Client: My target is cytidine deaminase from Tissierellia: MKKLVVAAIDARKNSYAPISGFKVGAAILADTGEIFSGVNVEITSFSPTICAERNAIFSMFTTGERNYSAIAVCGSSPDTFPCGVCRQVIYETSPECEVLIVNSLSDIESYRIQDLLPHGFRLEE

My starting design is a 67-residue minibinder: QIAVLEKMLKGDRRQLAFIEGKMREAKAEGKLNPGNRAIFDHAISELRADIRQLERSIAEERRRAAA

In silico complex, binder last:
């Protein structure tokens, strides 16, 4: 988990948030052991901001991998949790996911995605 | 359960204050235009929606705990 936390912290440095200044880094741990990182990107035209969590998850999907067990999120302020949309995406793609809220290397809180979504929805297959 | 939801709410409120502060700075510096205003408006709208959802969830959990 230390490597995952470091990856989220390091990713945040590359966030592209020139408008709001609110930088977020995220990293997911695939079941293969590979780490995929993501950052938020603010686009001024038409489309909404791309969040760090979805950026990381979709990067993994691009490789063909589908399974991950943990996500670390490091924001610009303490207790930066995934937003409602990202919480639902995480629940649907990894319903047992461990969510690490990274305030610093020495201040990390662990949650299960179910605890962040008491009324979460997931389609059965 | 309630404690986790309240922590997320506090985090969302802190993030909202941060972004609203940045928007005020941009306006005061004459740098607020339709494009970057749209970014601020979207971020603020998403945070306020999440805050309302968390507040509803906390109220629901408190009712369950009281029953």
């Amino acid at each position: 988990m230390k490597k995952l936390v470091v990856a989220a912290i390091d990713a945040r440095k590359n966030s592209y948030a020139p408008i709001s200044g609110f930088k977020v880094g995220a990293a997911i741990l695939a079941d293969t052991g590979e780490i995929f990182s993501g950052v938020n990107v603010e686009i001024t035209s038409f489309s909404p901001t791309i969040c760090a969590e979805r950026n990381a998850i979709f990067s993994m999907f691009t490789t063909g991998e589908r399974n991950y067990s943990a996500i670390a999120v490091c924001g610009s302020s303490p207790d930066t949790f995934p937003c409602g949309v990202c919480r639902q995406v995480i629940y649907e793609t990894s319903p047992e996911c461990e969510v690490l809220i990274v305030n610093s290397l020495s201040d990390i809180e662990s949650y299960r995605i179910q605890d962040l979504l008491p009324h979460g929805f997931r389609l059965e297959e | 359960q309630i404690a986790v939801l309240e922590k997320m709410l506090k985090g969302d409120r802190r993030q909202l204050a941060f972004i609203e502060g940045k928007m005020r700075e941009a306006k005061a510096e004459g740098k607020l235009n339709p494009g970057n205003r749209a970014i601020f408006d979207h971020a603020i709208s998403e945070l306020r929606a999440d805050i309302r959802q968390l507040e509803r969830s906390i109220a629901e959990e408190r009712r369950r705990a009281a029953a």

How does it sit on the target?

Consultant: It lays two helices against the surface. On the first, binder K7 forms salt bridges with target D79 and E109, M8 rests against target F81, R87 and L116, and F18 covers target G21 and F22. On the second, binder I39 and F40 meet target I19, while D50 pairs with target R87. Most of these target residues lie in loops. All structures and binding effects here are computed predictions, not measurements.

Client: What happens with Q to N at position 1, V to Y at position 4 and K to Y at position 7?

Consultant: Predicted affinity decreases, and the mutant has no reliable placement. Near the binder's N-terminus, V4 originally touches target Y111, and K7 pairs with acidic residues. Tyrosine cannot form those salt bridges, a plausible cost, though the three mutations are not separated. The starting design stays.

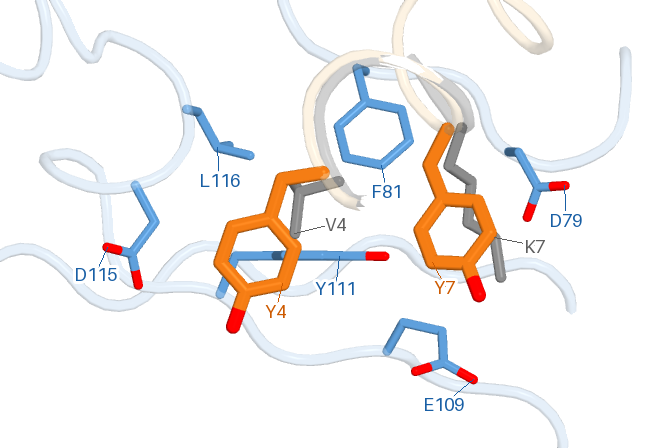
K to Y at position 7 and V to Y at position 4 near target D79, E109 and Y111, with old side chains gray, new ones orange and target residues blue. Each close-up shows one of several predicted models, with close polar atoms joined by dashes; some don't hold up in repeat predictions, and the text doesn't count them.

Client: And R to Y at position 14?

Consultant: The predicted effect is positive, making this the running best. Both side chains lie against target P78, but an aromatic ring may suit proline's ring better. Further along the first helix, binder F18 gains contact with target S76, and binder I19 with target F22.

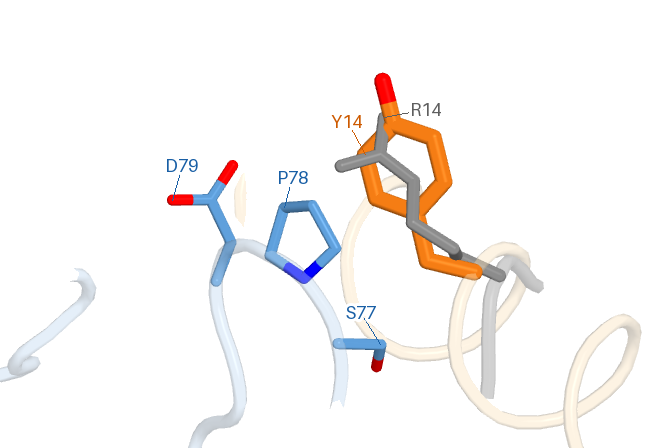
R to Y at position 14, beside target S77, P78 and D79.

Client: What about I to D at position 19?

Consultant: This lowers predicted affinity, so isoleucine stays. It sits against target F22, whereas the aspartate mutant cannot be placed with confidence. A short, charged side chain is probably a poor partner for that nonpolar ring.

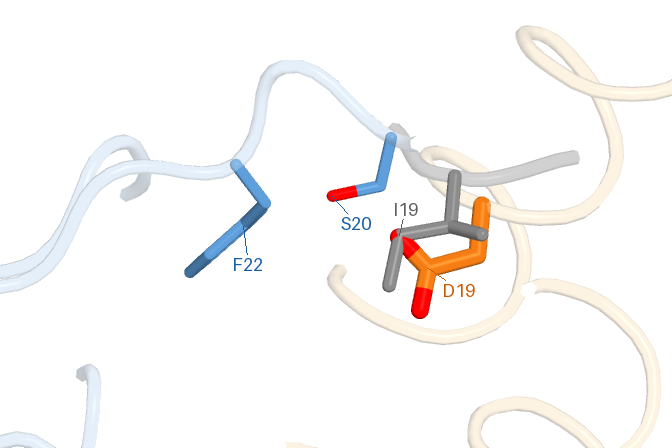
I to D at position 19, near target S20 and F22.

Client: How does F to H at position 18 fare?

Consultant: The predicted effect is negative, and the mutation is dropped. Binder F18 spans target G21, F22 and S76; with histidine, no dependable arrangement emerges. Histidine is also flat, but smaller and more polar, which suggests this loop surface prefers a broad hydrophobic face.

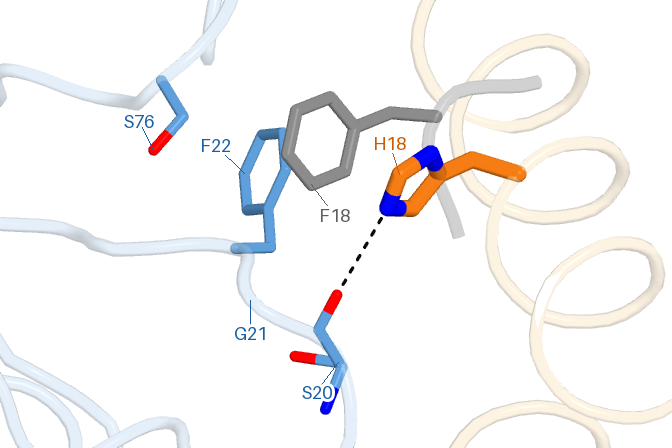
F to H at position 18, with target G21, F22 and S76.

Client: Take M to W at position 8, G to N at position 11 and Q to W at position 15.

Consultant: Predicted affinity decreases sharply, and none is kept. In the running best, M8 nestles against target F81, R87 and L116, G11 skims target S77 to D79, and Q15 meets target F22. Enlarging all three may crowd the first helix off the surface, but the mutant's placement is too uncertain to tell.

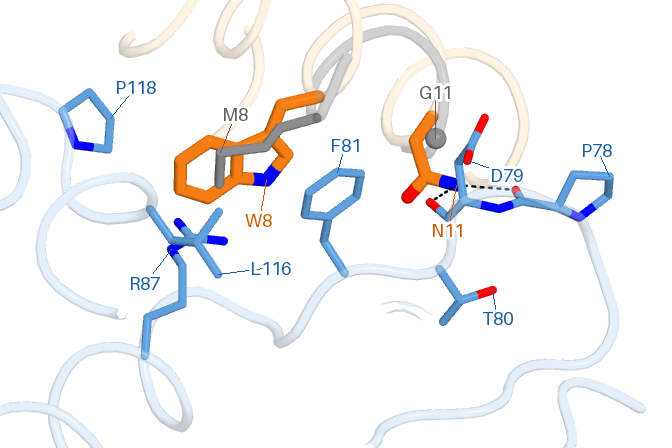
M to W at position 8 and G to N at position 11, near target P78, F81, R87 and L116.

Client: What of Q to L at position 15, N to I at position 36 and S to F at position 57?

Consultant: Together they have a negative predicted effect and are set aside. The original polar residues touch target F22, I19 and P118, respectively. Greasier replacements might seem suited to such partners, yet the mutant finds no convincing position, so the contacts leave the cause open.

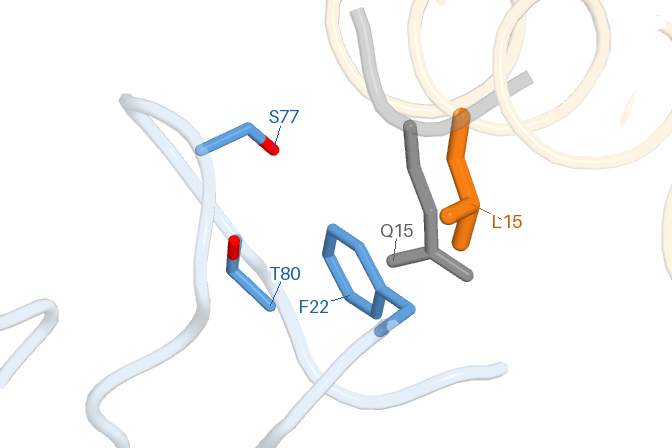
Q to L at position 15, near target F22, S77 and T80.

Client: And N to V at position 36 with E to R at position 61?

Consultant: Predicted affinity is essentially unchanged, so the running best stands. On the second helix, valine touches target I19 as asparagine does, and R61 only grazes target L117 to G120. Binder Q53 gains contact with target P118 and a hydrogen bond to H119, without evident benefit.

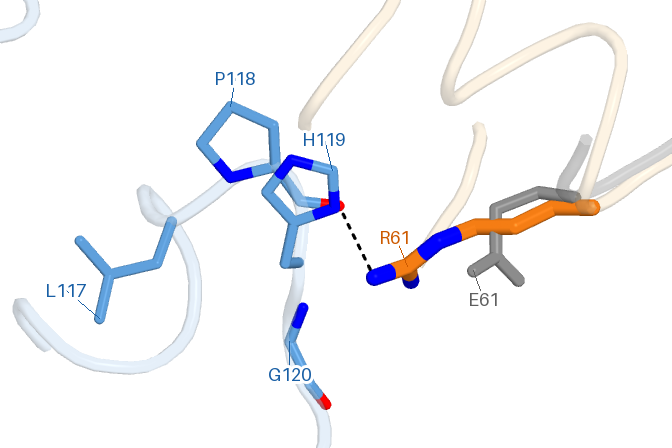
E to R at position 61, alongside target L117, P118, H119 and G120.

Client: How about Q to T at position 15 and Q to L at position 53?

Consultant: The predicted effect is neutral, and neither carries forward. Threonine keeps the contact with target F22 and adds a hydrogen bond to S77, while leucine reaches target P118 as well as F121. The new hydrogen bond may merely replace one with water.

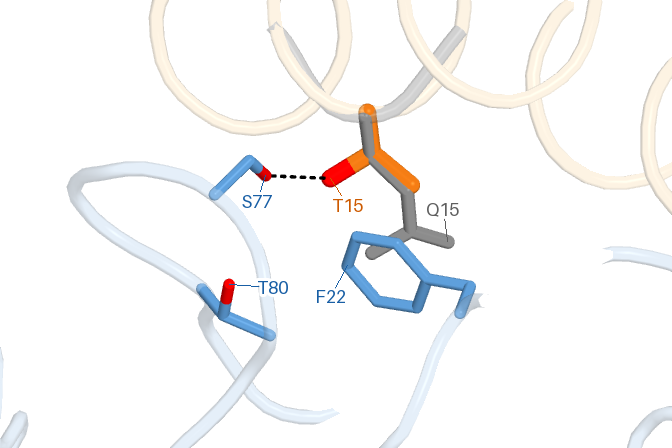
Q to T at position 15, beside target F22 and S77.

Client: What does I to F at position 39 do?

Consultant: It increases predicted affinity and joins the running best. From the second helix, isoleucine touches target I19 and T44; phenylalanine meets target I19, E42 and T49. The larger ring probably fills the space between these loops better, even though binder N36 loses contact with target I19.

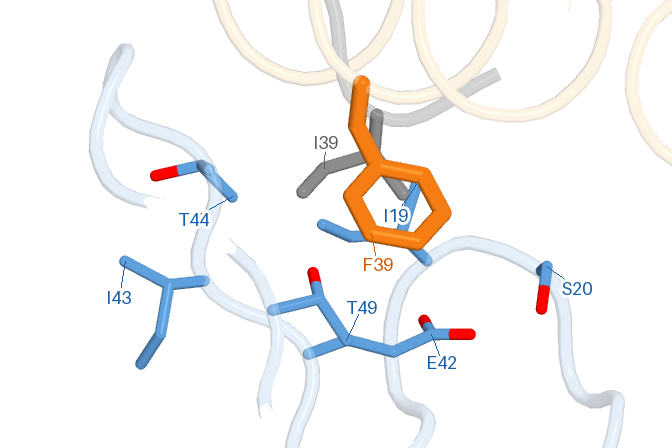
I to F at position 39, among target I19, E42, T44 and T49.

Client: Consider Q to Y at position 15, K to V at position 22 and E to A at position 61.

Consultant: Predicted affinity decreases, so these are left behind. Positions 15 and 22 still touch target F22 and S20, and position 61 loses only a faint contact with target H119. However, binder Y14 shifts from target P78 to S77, and F18 loses target G21 and S76. The first helix may be seated less well.

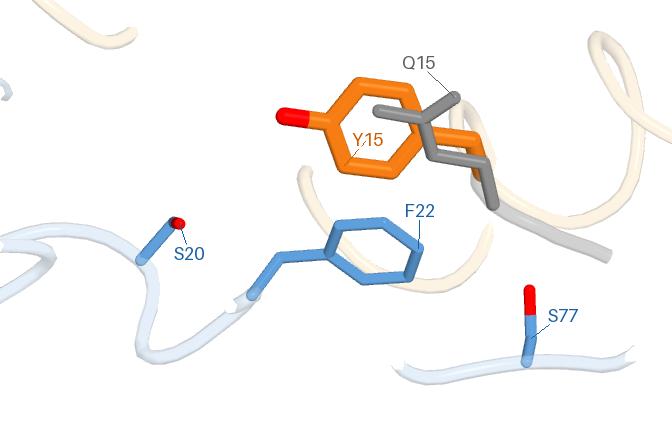
Q to Y at position 15, near target S20, F22 and S77.

Client: What about K to R at position 22, A to F at position 26 and A to M at position 43?

Consultant: The predicted effect is positive, and all three carry forward. Arginine retains lysine's contact with target S20 and adds a hydrogen bond to the backbone of target I19. Neither alanine has a steady partner, whereas F26 reaches target I19 and M43 reaches target S20. Both helices appear to enclose this loop more fully, though no single mutation can take the credit.

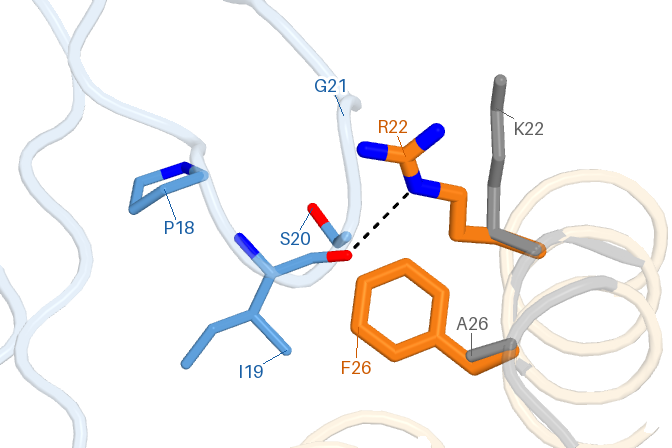
K to R at position 22 and A to F at position 26, around target P18, I19 and S20.

Client: And F to L at position 40, H to R at position 42 and D to E at position 50?

Consultant: Predicted affinity increases, giving a new running best. On the second helix, L40 touches target S20 as well as I19, R42 keeps histidine's contact with target F46, and E50 preserves the salt bridge to target R87. Meanwhile, binder F26 loses target I19, and S57 loses target P118. Glutamate's longer reach might help, but the contacts do not clearly explain the gain.

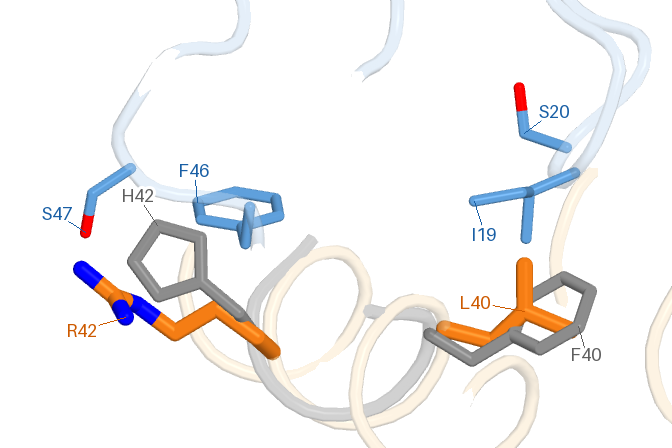
F to L at position 40 and H to R at position 42, with target I19, S20 and F46.

Client: How do K to R at position 7 and Q to G at position 53 compare?

Consultant: Predicted affinity stays about level, and neither is adopted. Arginine keeps the salt bridges to target D79 and E109 and adds packing against E109, suggesting either positive side chain serves. Position 53 has no lasting target contact before or after.

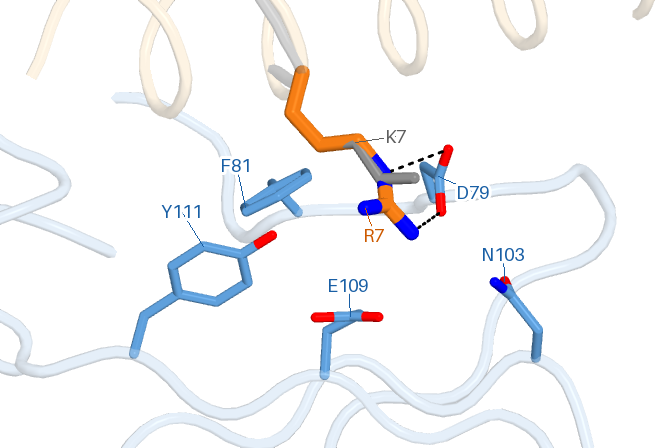
K to R at position 7, near target D79, F81 and E109.

Client: What follows from Q to G at position 1 and L to P at position 5?

Consultant: The pair has a positive predicted effect and is kept. Originally, Q1 brushes target D115 and P118, and L5 brushes P118. Now P5 rests on target F121, with G1 just within reach of it. Binder L54 and S57 also gain F121, and F26 regains target I19. Proline often disrupts helices but is tolerated near their starts, so the pair may reshape this end to accommodate F121.

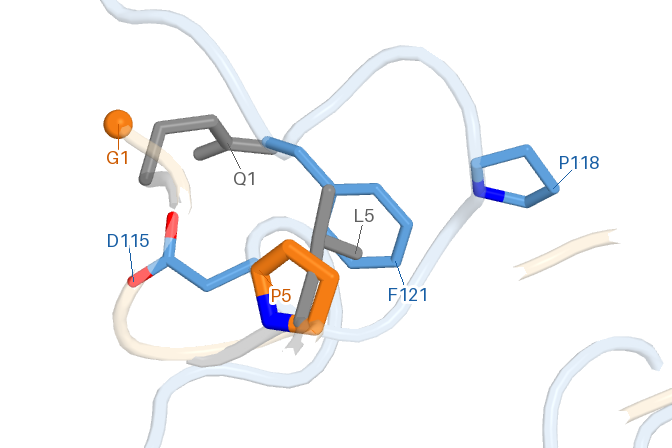
Q to G at position 1 and L to P at position 5, near target D115, P118 and F121.

Client: And Y to K at position 14?

Consultant: There is little change in predicted affinity, so tyrosine remains. Lysine still lies against target P78 and adds a salt bridge to D79, perhaps offsetting the loss of the ring. Positive charge alone seems insufficient, since the original arginine fares worse than tyrosine.

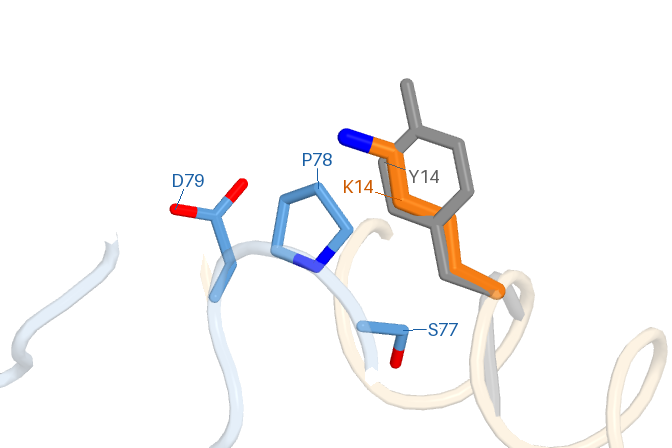
Y to K at position 14, beside target P78 and D79.

Client: What about K to R at position 7 with F to L at position 39?

Consultant: The predicted effect is negative, and the running best holds. R7 again preserves the salt bridges. By now F39 spans target I19, E42, I43, T44 and F46, while leucine reaches only I19 and E42. Binder R42 and E46 also lose target F46, although N36 regains target I19. Since R7 appears in a neutral mutant too, losing the ring is the likelier cause.

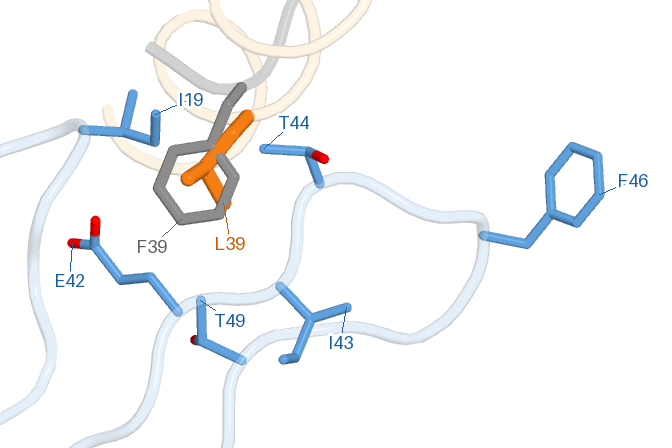
F to L at position 39, among target I19, E42, I43, T44 and F46.

Client: How does M to K at position 8 turn out?

Consultant: Predicted affinity decreases, so methionine is retained. It fits against target F81, R87, L116 and F121. Lysine keeps only the packing with F81 and brings its positive charge close to R87, while binder L54 loses target F121. Repulsion and lost hydrophobic contact probably both contribute.

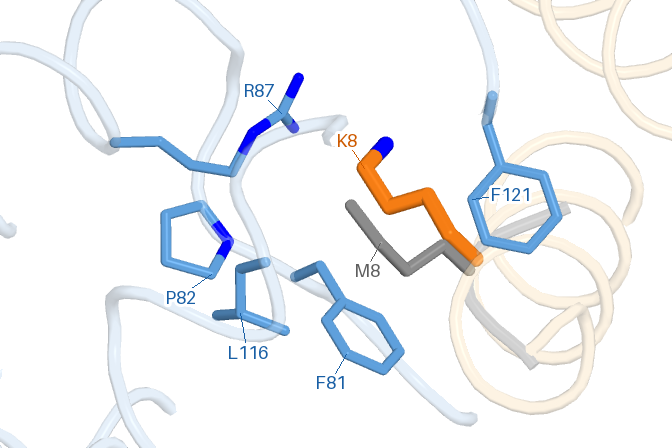
M to K at position 8, with target F81, R87, L116 and F121.

Client: And R to G at position 22?

Consultant: That has a negative predicted effect, and arginine stays. R22 hydrogen-bonds to the backbone of target P18 and I19 and lies along I19 and S20. Glycine offers none of this and may also loosen the first helix. Farther away, binder P5 and S57 lose target F121.

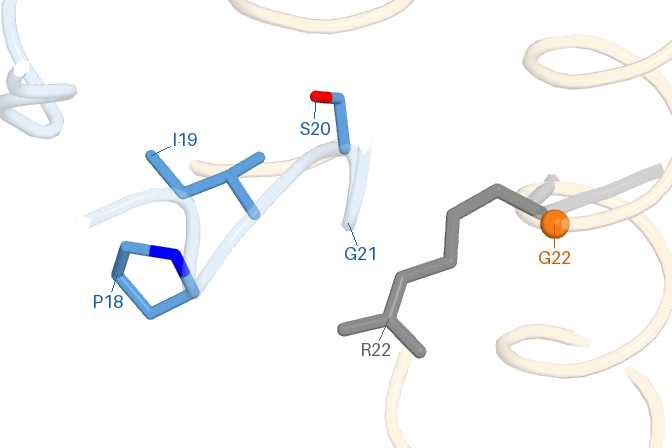
R to G at position 22, near target P18, I19 and S20.

Client: Which design comes out best overall?

Consultant: The running best, with a confidently modelled interface and predicted affinity far above the start: GIAVPEKMLKGDRYQLAFIEGRMREFKAEGKLNPGNRAFLDRMISELRAEIRQLERSIAEERRRAAA

It carries G1, P5, Y14, R22, F26, F39, L40, R42, M43 and E50.

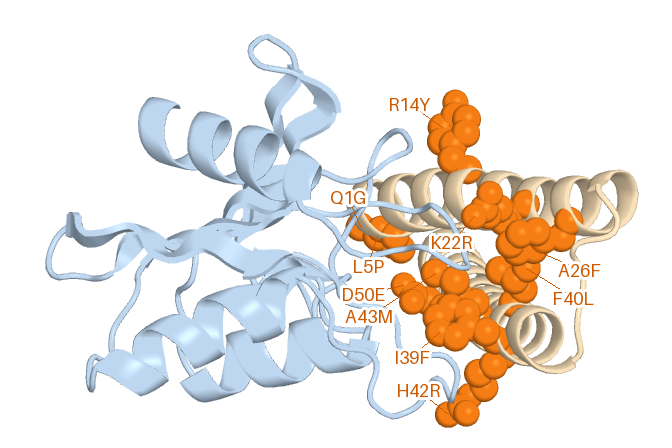
The whole final complex, with the target pale blue, the binder pale orange and side chains that differ from the start as orange spheres.

Client: So what does this target want from a binder?

Consultant: The predictions favor hydrophobic coverage of its loops, supported by well-placed charges. On the first helix, that means flexible, nonpolar M8 beside target F81 and L116, Y14 or lysine against target P78, and hydrophobic F18 and I19 over target F22. Binder R22 supplies hydrogen bonds to the neighboring loop's backbone.

On the second helix, they favor a large aromatic at position 39, between target I19 and the E42 to F46 stretch. Binder F26, L40 and M43 surround target I19 and S20, while P5, L54 and S57 gather on target F121, although the evidence there comes from combined mutations. The favored designs also keep a positive residue at position 7 for target D79 and E109, and an acidic one at position 50 for target R87.

The predictions argue against lysine at binder position 8, aspartate at 19, smaller side chains at 18, 22 and probably 39, and enlarging 8, 11 and 15 together. An added hydrogen bond or salt bridge does not by itself ensure higher predicted affinity.